# A minibinder against a helical face of a sigma-70 factor

A tryptophan, set among leucines and valines with charged side chains farther out, marked the site on the target, a sigma-70 family RNA polymerase sigma factor from an Acidimicrobiia bacterium. All structures were predicted, and effects on binding were inferred from computed interface scores rather than measured.

Target sequence: MFMVEAATAIRFRKLYDQHHRAVLAYFLRRLDSDAAYEATEDVFLVAWRRLDTVPDGERALAWLYSVARRVLANHRRSRARRRRLWNRLADETATVGPGPEAVVVRREEHEELLTALARLPDKDQELLRLAVWEELPHADIGDLLGCSVGAVDVRLHRAVRRLEKGLRQAGHRPGRRPAFLPGEES

Starting binder sequence: MKIKYKKFKKLTKEEKQKLYNEFKEKIKNGEGLSEGEKNQLAILFLYMYVYDVEDELDKYLKQ

Here is the predicted structure of the unmutated complex.
Amino acid sequence: MFMVEAATAIRFRKLYDQHHRAVLAYFLRRLDSDAAYEATEDVFLVAWRRLDTVPDGERALAWLYSVARRVLANHRRSRARRRRLWNRLADETATVGPGPEAVVVRREEHEELLTALARLPDKDQELLRLAVWEELPHADIGDLLGCSVGAVDVRLHRAVRRLEKGLRQAGHRPGRRPAFLPGEES
Amino acid sequence: MKIKYKKFKKLTKEEKQKLYNEFKEKIKNGEGLSEGEKNQLAILFLYMYVYDVEDELDKYLKQ
């Protein structure tokens, strides 16, 4: 009994120590800090419950990312439901102040990137994130998305071009004045 | 475009940061970028976000 429990705990701790940072970074790139910590805990709870299913070696991280993607989808649905509730409460009472400040500070350059990324089709956004942010092998991306490696390569090439175009457009807002002297545009 | 992913996987963080800064300086100085350079800059921009998040994460975890 104790030896089986100790071996399981050792294997889980090794998995956690090896990949906790990568999973947390996955969520910090996509969520506020508080939500990211919560989502990371959810991933490792799944990993604990399904430890016998977690692959050994290099494939473990890809497995954790597949769980993380499902946890992320659930958090987005839960956040949307929670946001609608907060909006109704705000209509009935004084303005509710913003929640705790996010731990990760974002620069203006990051806001331009994130805005341009958010304007892409969801599939393009996910391809760019998995390929560049998580650096998953394109074969693993294909398995996650249900398409061939060649299709991943073609779609990713297109997604980069679309992102570049969106970055140019993010620097130019329709109907806005130039960064200097207001009113010269009329 | 075939070189953008394989090339960037081989670059270190420092090399990516240097190249990103070089492209930004070109734009700041009014120099044009080729279409290939524009695509490379977009990819580098994605990497800079990753590195900034990792740097902030490292600071946070060491508290």

The 63-residue binder laid its third helix across this tryptophan, Trp133, while its first and second helices touched neighboring parts of the target. Each variant was made from, and compared with, the parent sequence, meaning the best design up to that point.

## The surface from Trp133 to Arg21

The mutation Y49D, in the third helix, gave a far poorer predicted binder. Binder Tyr49 had rested against target Arg29, His110, Leu113, Leu114 and Trp133 and had hydrogen-bonded to the Arg29 backbone. With aspartate there, the binder could not be placed reliably. A short, charged side chain probably could neither cover this largely nonpolar surface nor shed its water cheaply.

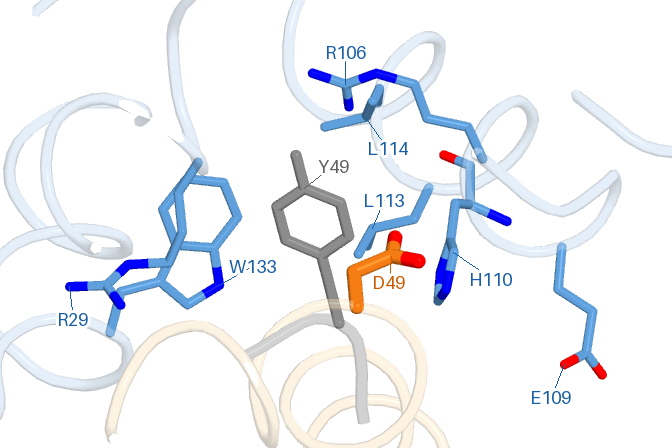
Y49D is laid onto the parent's pose, with the old side chain gray, the new one orange, and target residues including Arg29, His110, Leu113 and Trp133 blue. In every panel, a dashed line is a polar contact in that particular model; only those that persist from model to model count as bonds in the text.

L46A, one helical turn away, was far inferior by the score. Binder Leu46 had nestled among target Leu113, Leu128, Val132, Trp133 and Leu163, with its backbone hydrogen-bonded to Trp133. The variant had no dependable docked arrangement. Alanine retains the same backbone groups, so the likelier cause was a hydrophobic pocket left unfilled by its methyl group.

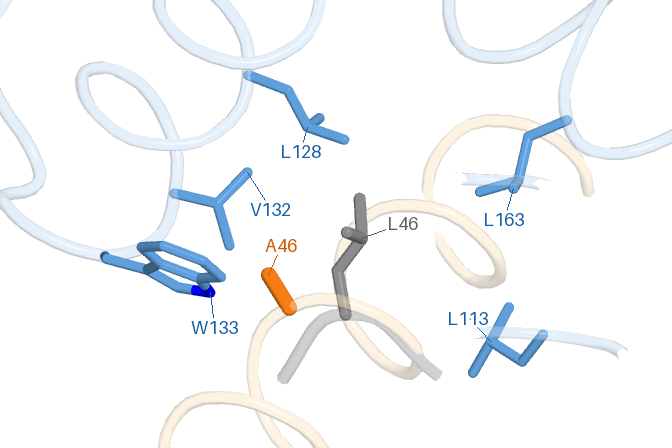
L46A is shown with target Leu113, Leu128, Val132, Trp133 and Leu163.

D58W, toward the end of the third helix, produced a much poorer predicted binder, and the starting design remained the parent sequence. Binder Asp58 had formed a salt bridge with target Arg21, whereas the variant's position on the target was uncertain. Either the lost charge pair or the bulk of the indole ring could have been responsible.

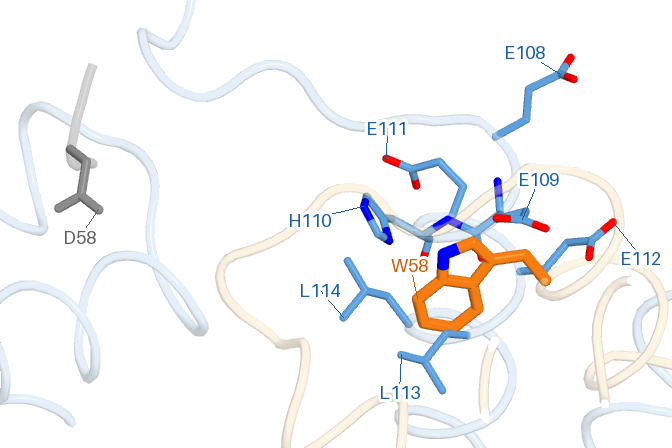
D58W is laid onto the parent's pose, with target residues Glu108 through Leu114 drawn.

## The edge around Glu109 and Leu167

The F45Y variant was a better predicted binder and became the parent sequence. In the third helix, Phe45 had touched target Glu109, Leu113 and Leu167, and tyrosine kept the leucine contacts. Elsewhere, binder Glu54 gained a salt bridge with target Arg29, and binder Val50 met the same arginine. Binder Asp52 packed against target Val105 instead of His110, and binder Tyr49 lost its hydrogen bond. The added hydroxyl may have suited a partly exposed edge, but it had no evident partner, so the local contacts did not explain the gain.

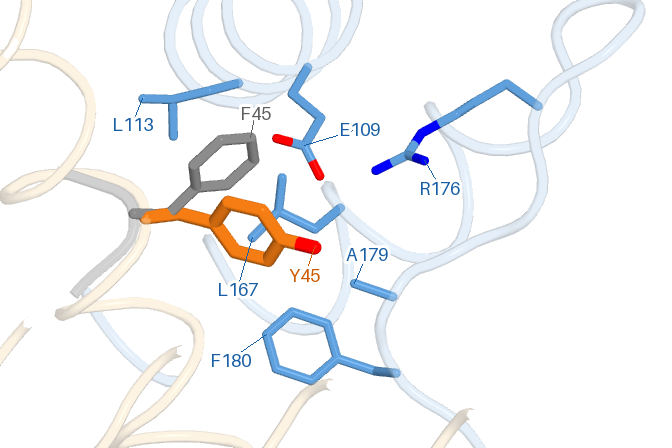
F45Y is shown with target residues including Glu109, Leu113 and Leu167.

K24Y, in the second helix, scored about level with the parent sequence and was not kept. Binder Lys24 had only grazed target Glu109, while tyrosine reached target Arg176, Arg177 and Pro178. The binder shifted, bringing its Ile27 against target Pro174 and its Tyr45 into packing and hydrogen bonding with target His172. However, binder Tyr49, Val50 and Asp52 parted from target Leu113, Arg29 and Val105, respectively. Gains at the periphery apparently offset losses along the third helix.

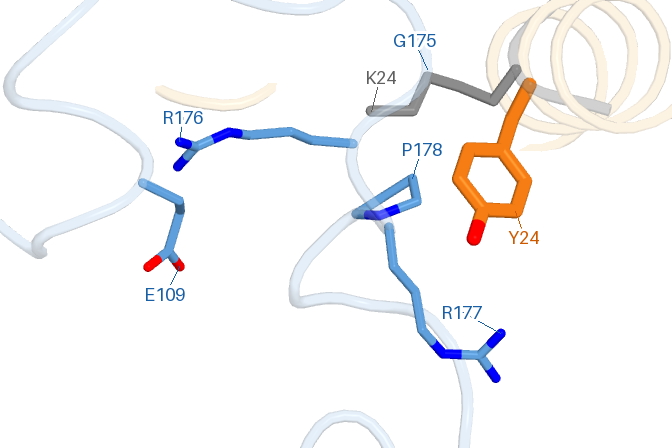
K24Y is shown with target residues including Glu109, Arg176, Arg177 and Pro178.

## The flank around Arg29 and Tyr37

Y49D, repeated in the F45Y background, was again far inferior by the score and yielded no trustworthy complex. In this parent sequence, binder Tyr49 had lain against target Arg29, His110, Leu113, Leu114 and Trp133 without its earlier hydrogen bond. The penalty therefore seemed to come from lost ring packing or added charge, rather than from that bond alone.

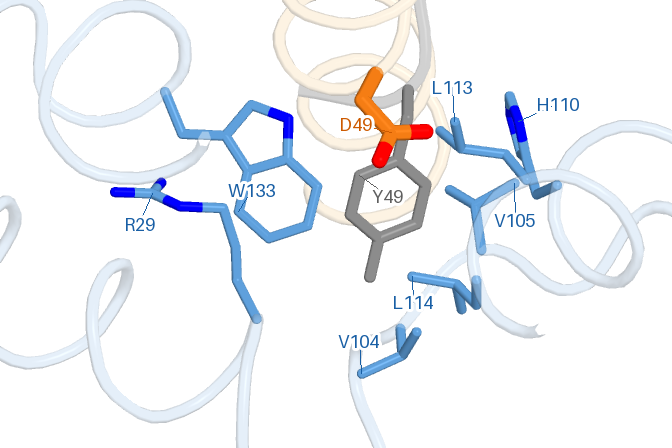
Y49D is overlaid on the parent's pose, with target residues including Arg29, His110, Leu114 and Trp133.

With V53T, the design became a far poorer predicted binder. Val53, in the binder's third helix, had leaned on target Arg29, and the variant found no convincing placement. Threonine has nearly the shape of valine but exchanges a methyl for a hydroxyl. The result suggested that nonpolar character mattered here, perhaps for contact with the aliphatic stem of the arginine.

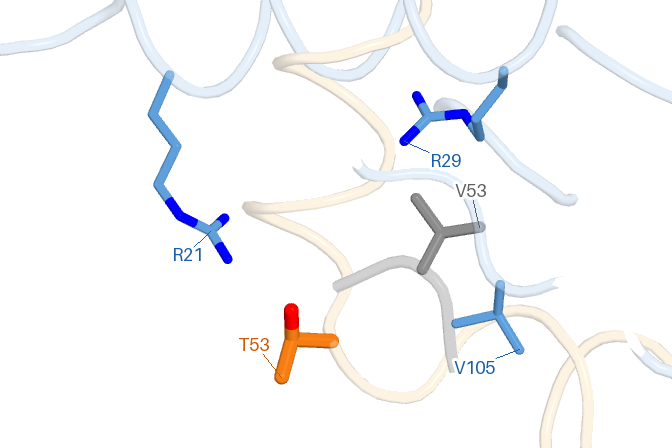
V53T is laid onto the parent's pose, with target Arg21, Arg29 and Val105.

Y60F, near the binder's C terminus, left predicted binding essentially unchanged and was not adopted. Binder Tyr60 had hydrogen-bonded to target Tyr37 and touched target Val103, while phenylalanine, lacking the hydroxyl, made no persistent contact. These interactions at the tip of the helix probably contributed little.

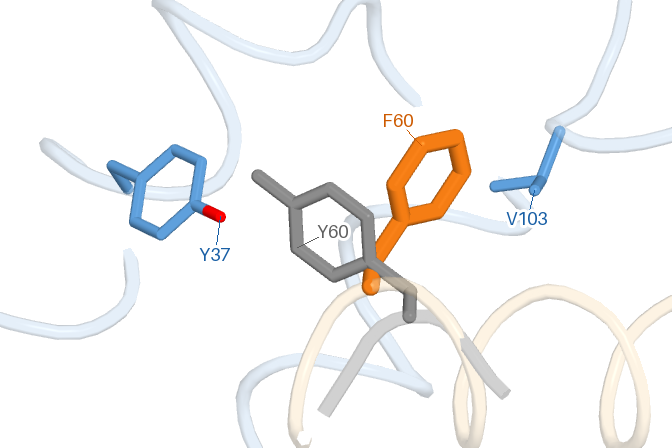
Y60F is shown with target Tyr37 and Val103.

## The Leu128 pocket and the helix bearing Leu163

L46F made a much poorer predicted binder. The phenylalanine retained contact with target Leu113, Leu128, Val132 and Trp133 and reached Leu117, but it lost Leu163 and the backbone hydrogen bond to Trp133. The whole binder moved. Its Asn39 and Ile43 met target Arg161 and Val132, respectively, and its Tyr45 hydrogen-bonded to the backbone of target Glu109. In exchange, binder Tyr20 lost its hydrogen bond to Glu109, and binder Ala42 and Tyr49 left target Leu163 and Arg29, respectively. Taken with L46A, this implied a pocket that selected for size and shape as well as hydrophobicity.

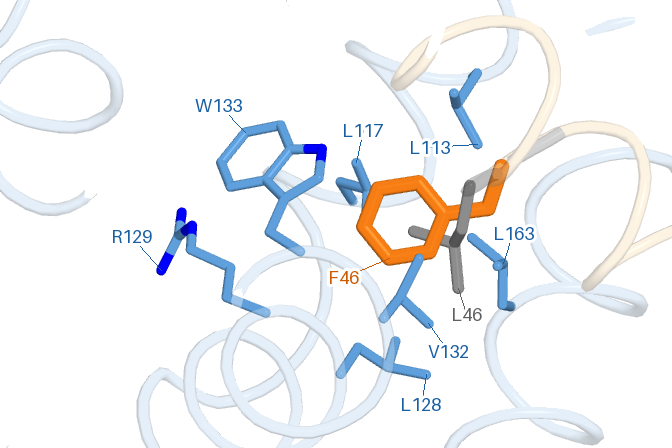
L46F is shown with target residues including Leu113, Leu117, Leu128, Trp133 and Leu163.

I3L, in the first helix, was comparable to the parent sequence by the score and was set aside. Binder Ile3 had touched target His157, whereas leucine had no consistent partner. Binder Tyr49 also lost contact with target Arg29, as did binder Asp52 and Glu56 with target Val105. The interface appeared to tolerate these losses, and the branching of the side chain at position 3 seemed unimportant.

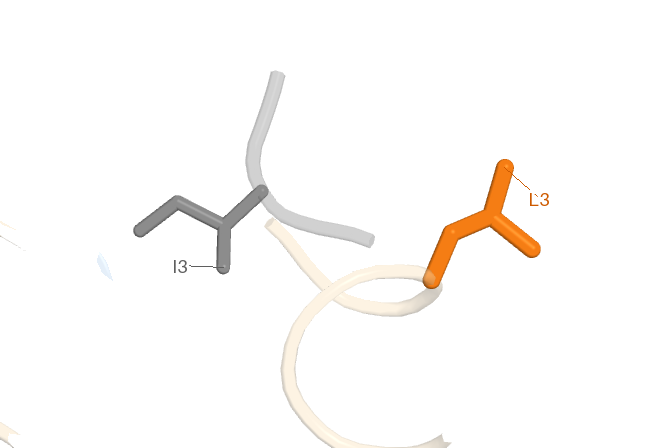
I3L is shown with the old binder laid onto the new pose and no target residue near enough to draw.

A42V, in the third helix, proved far inferior by the score. The methyl group of binder Ala42 had sat against target Leu163 and Glu164, and with valine no reliable binding mode emerged. The helices may have approached too closely to admit a branched side chain, and valine also favors a helix less than alanine does.

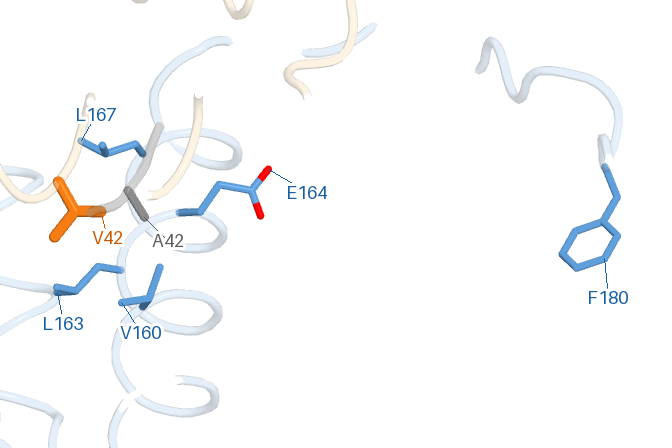
A42V is shown with target residues including Val160, Leu163, Glu164 and Leu167.

A42W likewise gave a far poorer predicted binder, leaving the parent sequence as it was. In place of alanine's fit against target Leu163 and Glu164, there was no well-defined complex. Since both a modest and a large increase in volume were penalized, crowding was the simplest shared explanation.

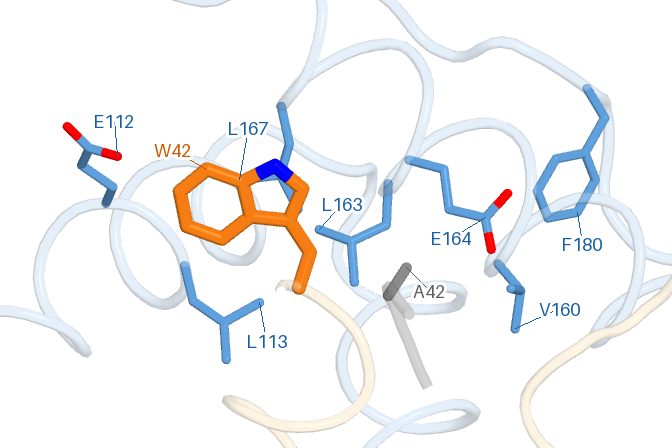
A42W is shown with target residues including Leu113, Val160, Leu163 and Glu164.

## The stretch from Trp133 to Tyr37

V50A, in the third helix, was superior by the score and joined F45Y in the parent sequence. Binder Val50 had contacted target Arg29 and Trp133, and alanine touched only the tryptophan. Meanwhile, binder Tyr49 regained its hydrogen bond to the Arg29 backbone, binder Tyr47 hydrogen-bonded to target Glu135, and binder Met1 met target His157. The smaller, helix-favoring residue may have let its neighbors settle more closely, restoring interactions seen in the starting design.

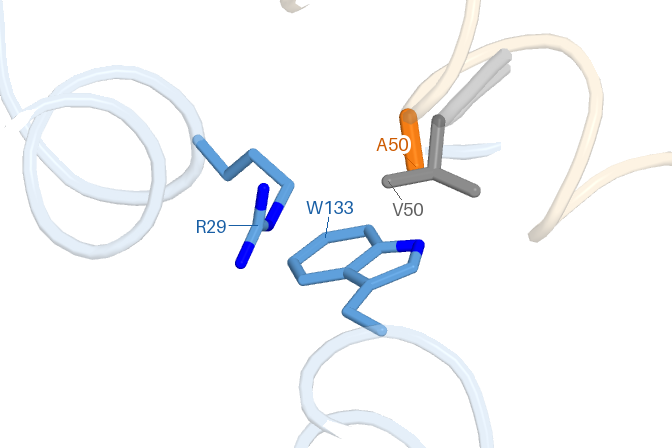
V50A is shown with target Arg29 and Trp133.

Introduced into this parent sequence, Y49D once more made a far poorer predicted binder and was discarded. Binder Tyr49 had both its hydrogen bond and its packing against target Arg29, His110, Leu113, Leu114 and Trp133, while the aspartate variant could not be docked with confidence. The improvement next door evidently did not compensate for replacing the ring with a carboxylate.

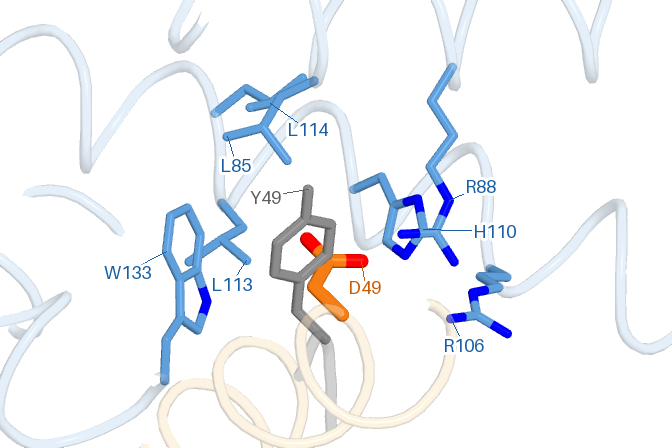
Y49D is shown with target residues including His110, Leu113, Leu114 and Trp133.

Y60F, in the same background, was roughly equivalent by the score and was not carried forward. This time both the binder's tyrosine and the phenylalanine rested against target Tyr37, although binder Met1 lost contact with target His157. The hydroxyl again appeared dispensable.

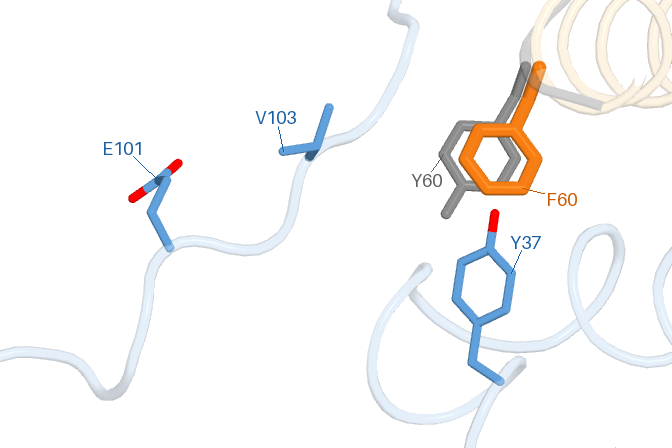
Y60F is shown with target Tyr37, Glu101 and Val103.

## The interface as a whole

The best design carried F45Y and V50A. It was a far better predicted binder than the starting design, and its interface was modelled with confidence.

Final binder sequence: MKIKYKKFKKLTKEEKQKLYNEFKEKIKNGEGLSEGEKNQLAILYLYMYAYDVEDELDKYLKQ

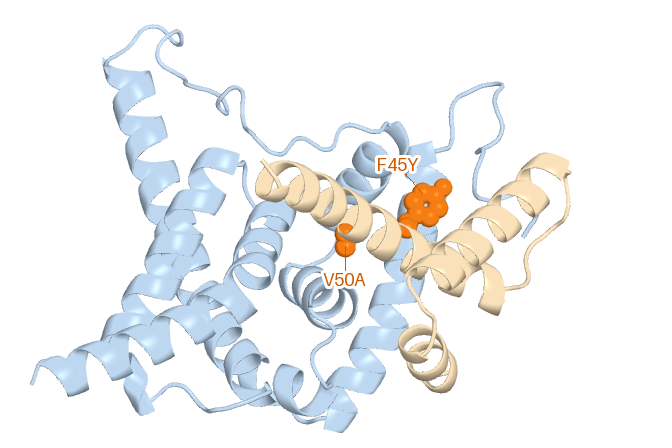
The whole final complex is shown with the target pale blue, the binder pale orange, and the side chains changed by F45Y and V50A as orange spheres.

The predictions favored a binder helix with a closely fitted, mostly nonpolar face. At its center, Leu46 filled the pocket beside target Trp133, and Tyr49 covered the surface between that tryptophan and target Arg29 and His110. Around them, the preferred binder residues were small alanines at 42 and 50, tyrosine over phenylalanine at 45, and nonpolar valine at 53. Acidic side chains complemented the target's arginines: binder Asp58 paired with Arg21, and binder Asp52 and Glu54 paired with Arg107 and Arg29, although those two positions were never mutated.

The predictions disfavored shrinking or enlarging binder Leu46, adding bulk at 42, placing aspartate at 49 or threonine at 53, and trading Asp58 for tryptophan. The mutations tried at peripheral positions 3, 24 and 60 made little difference. For this target, predicted binding depended more on side-chain size and polarity along the third helix than on extra contacts at the margins.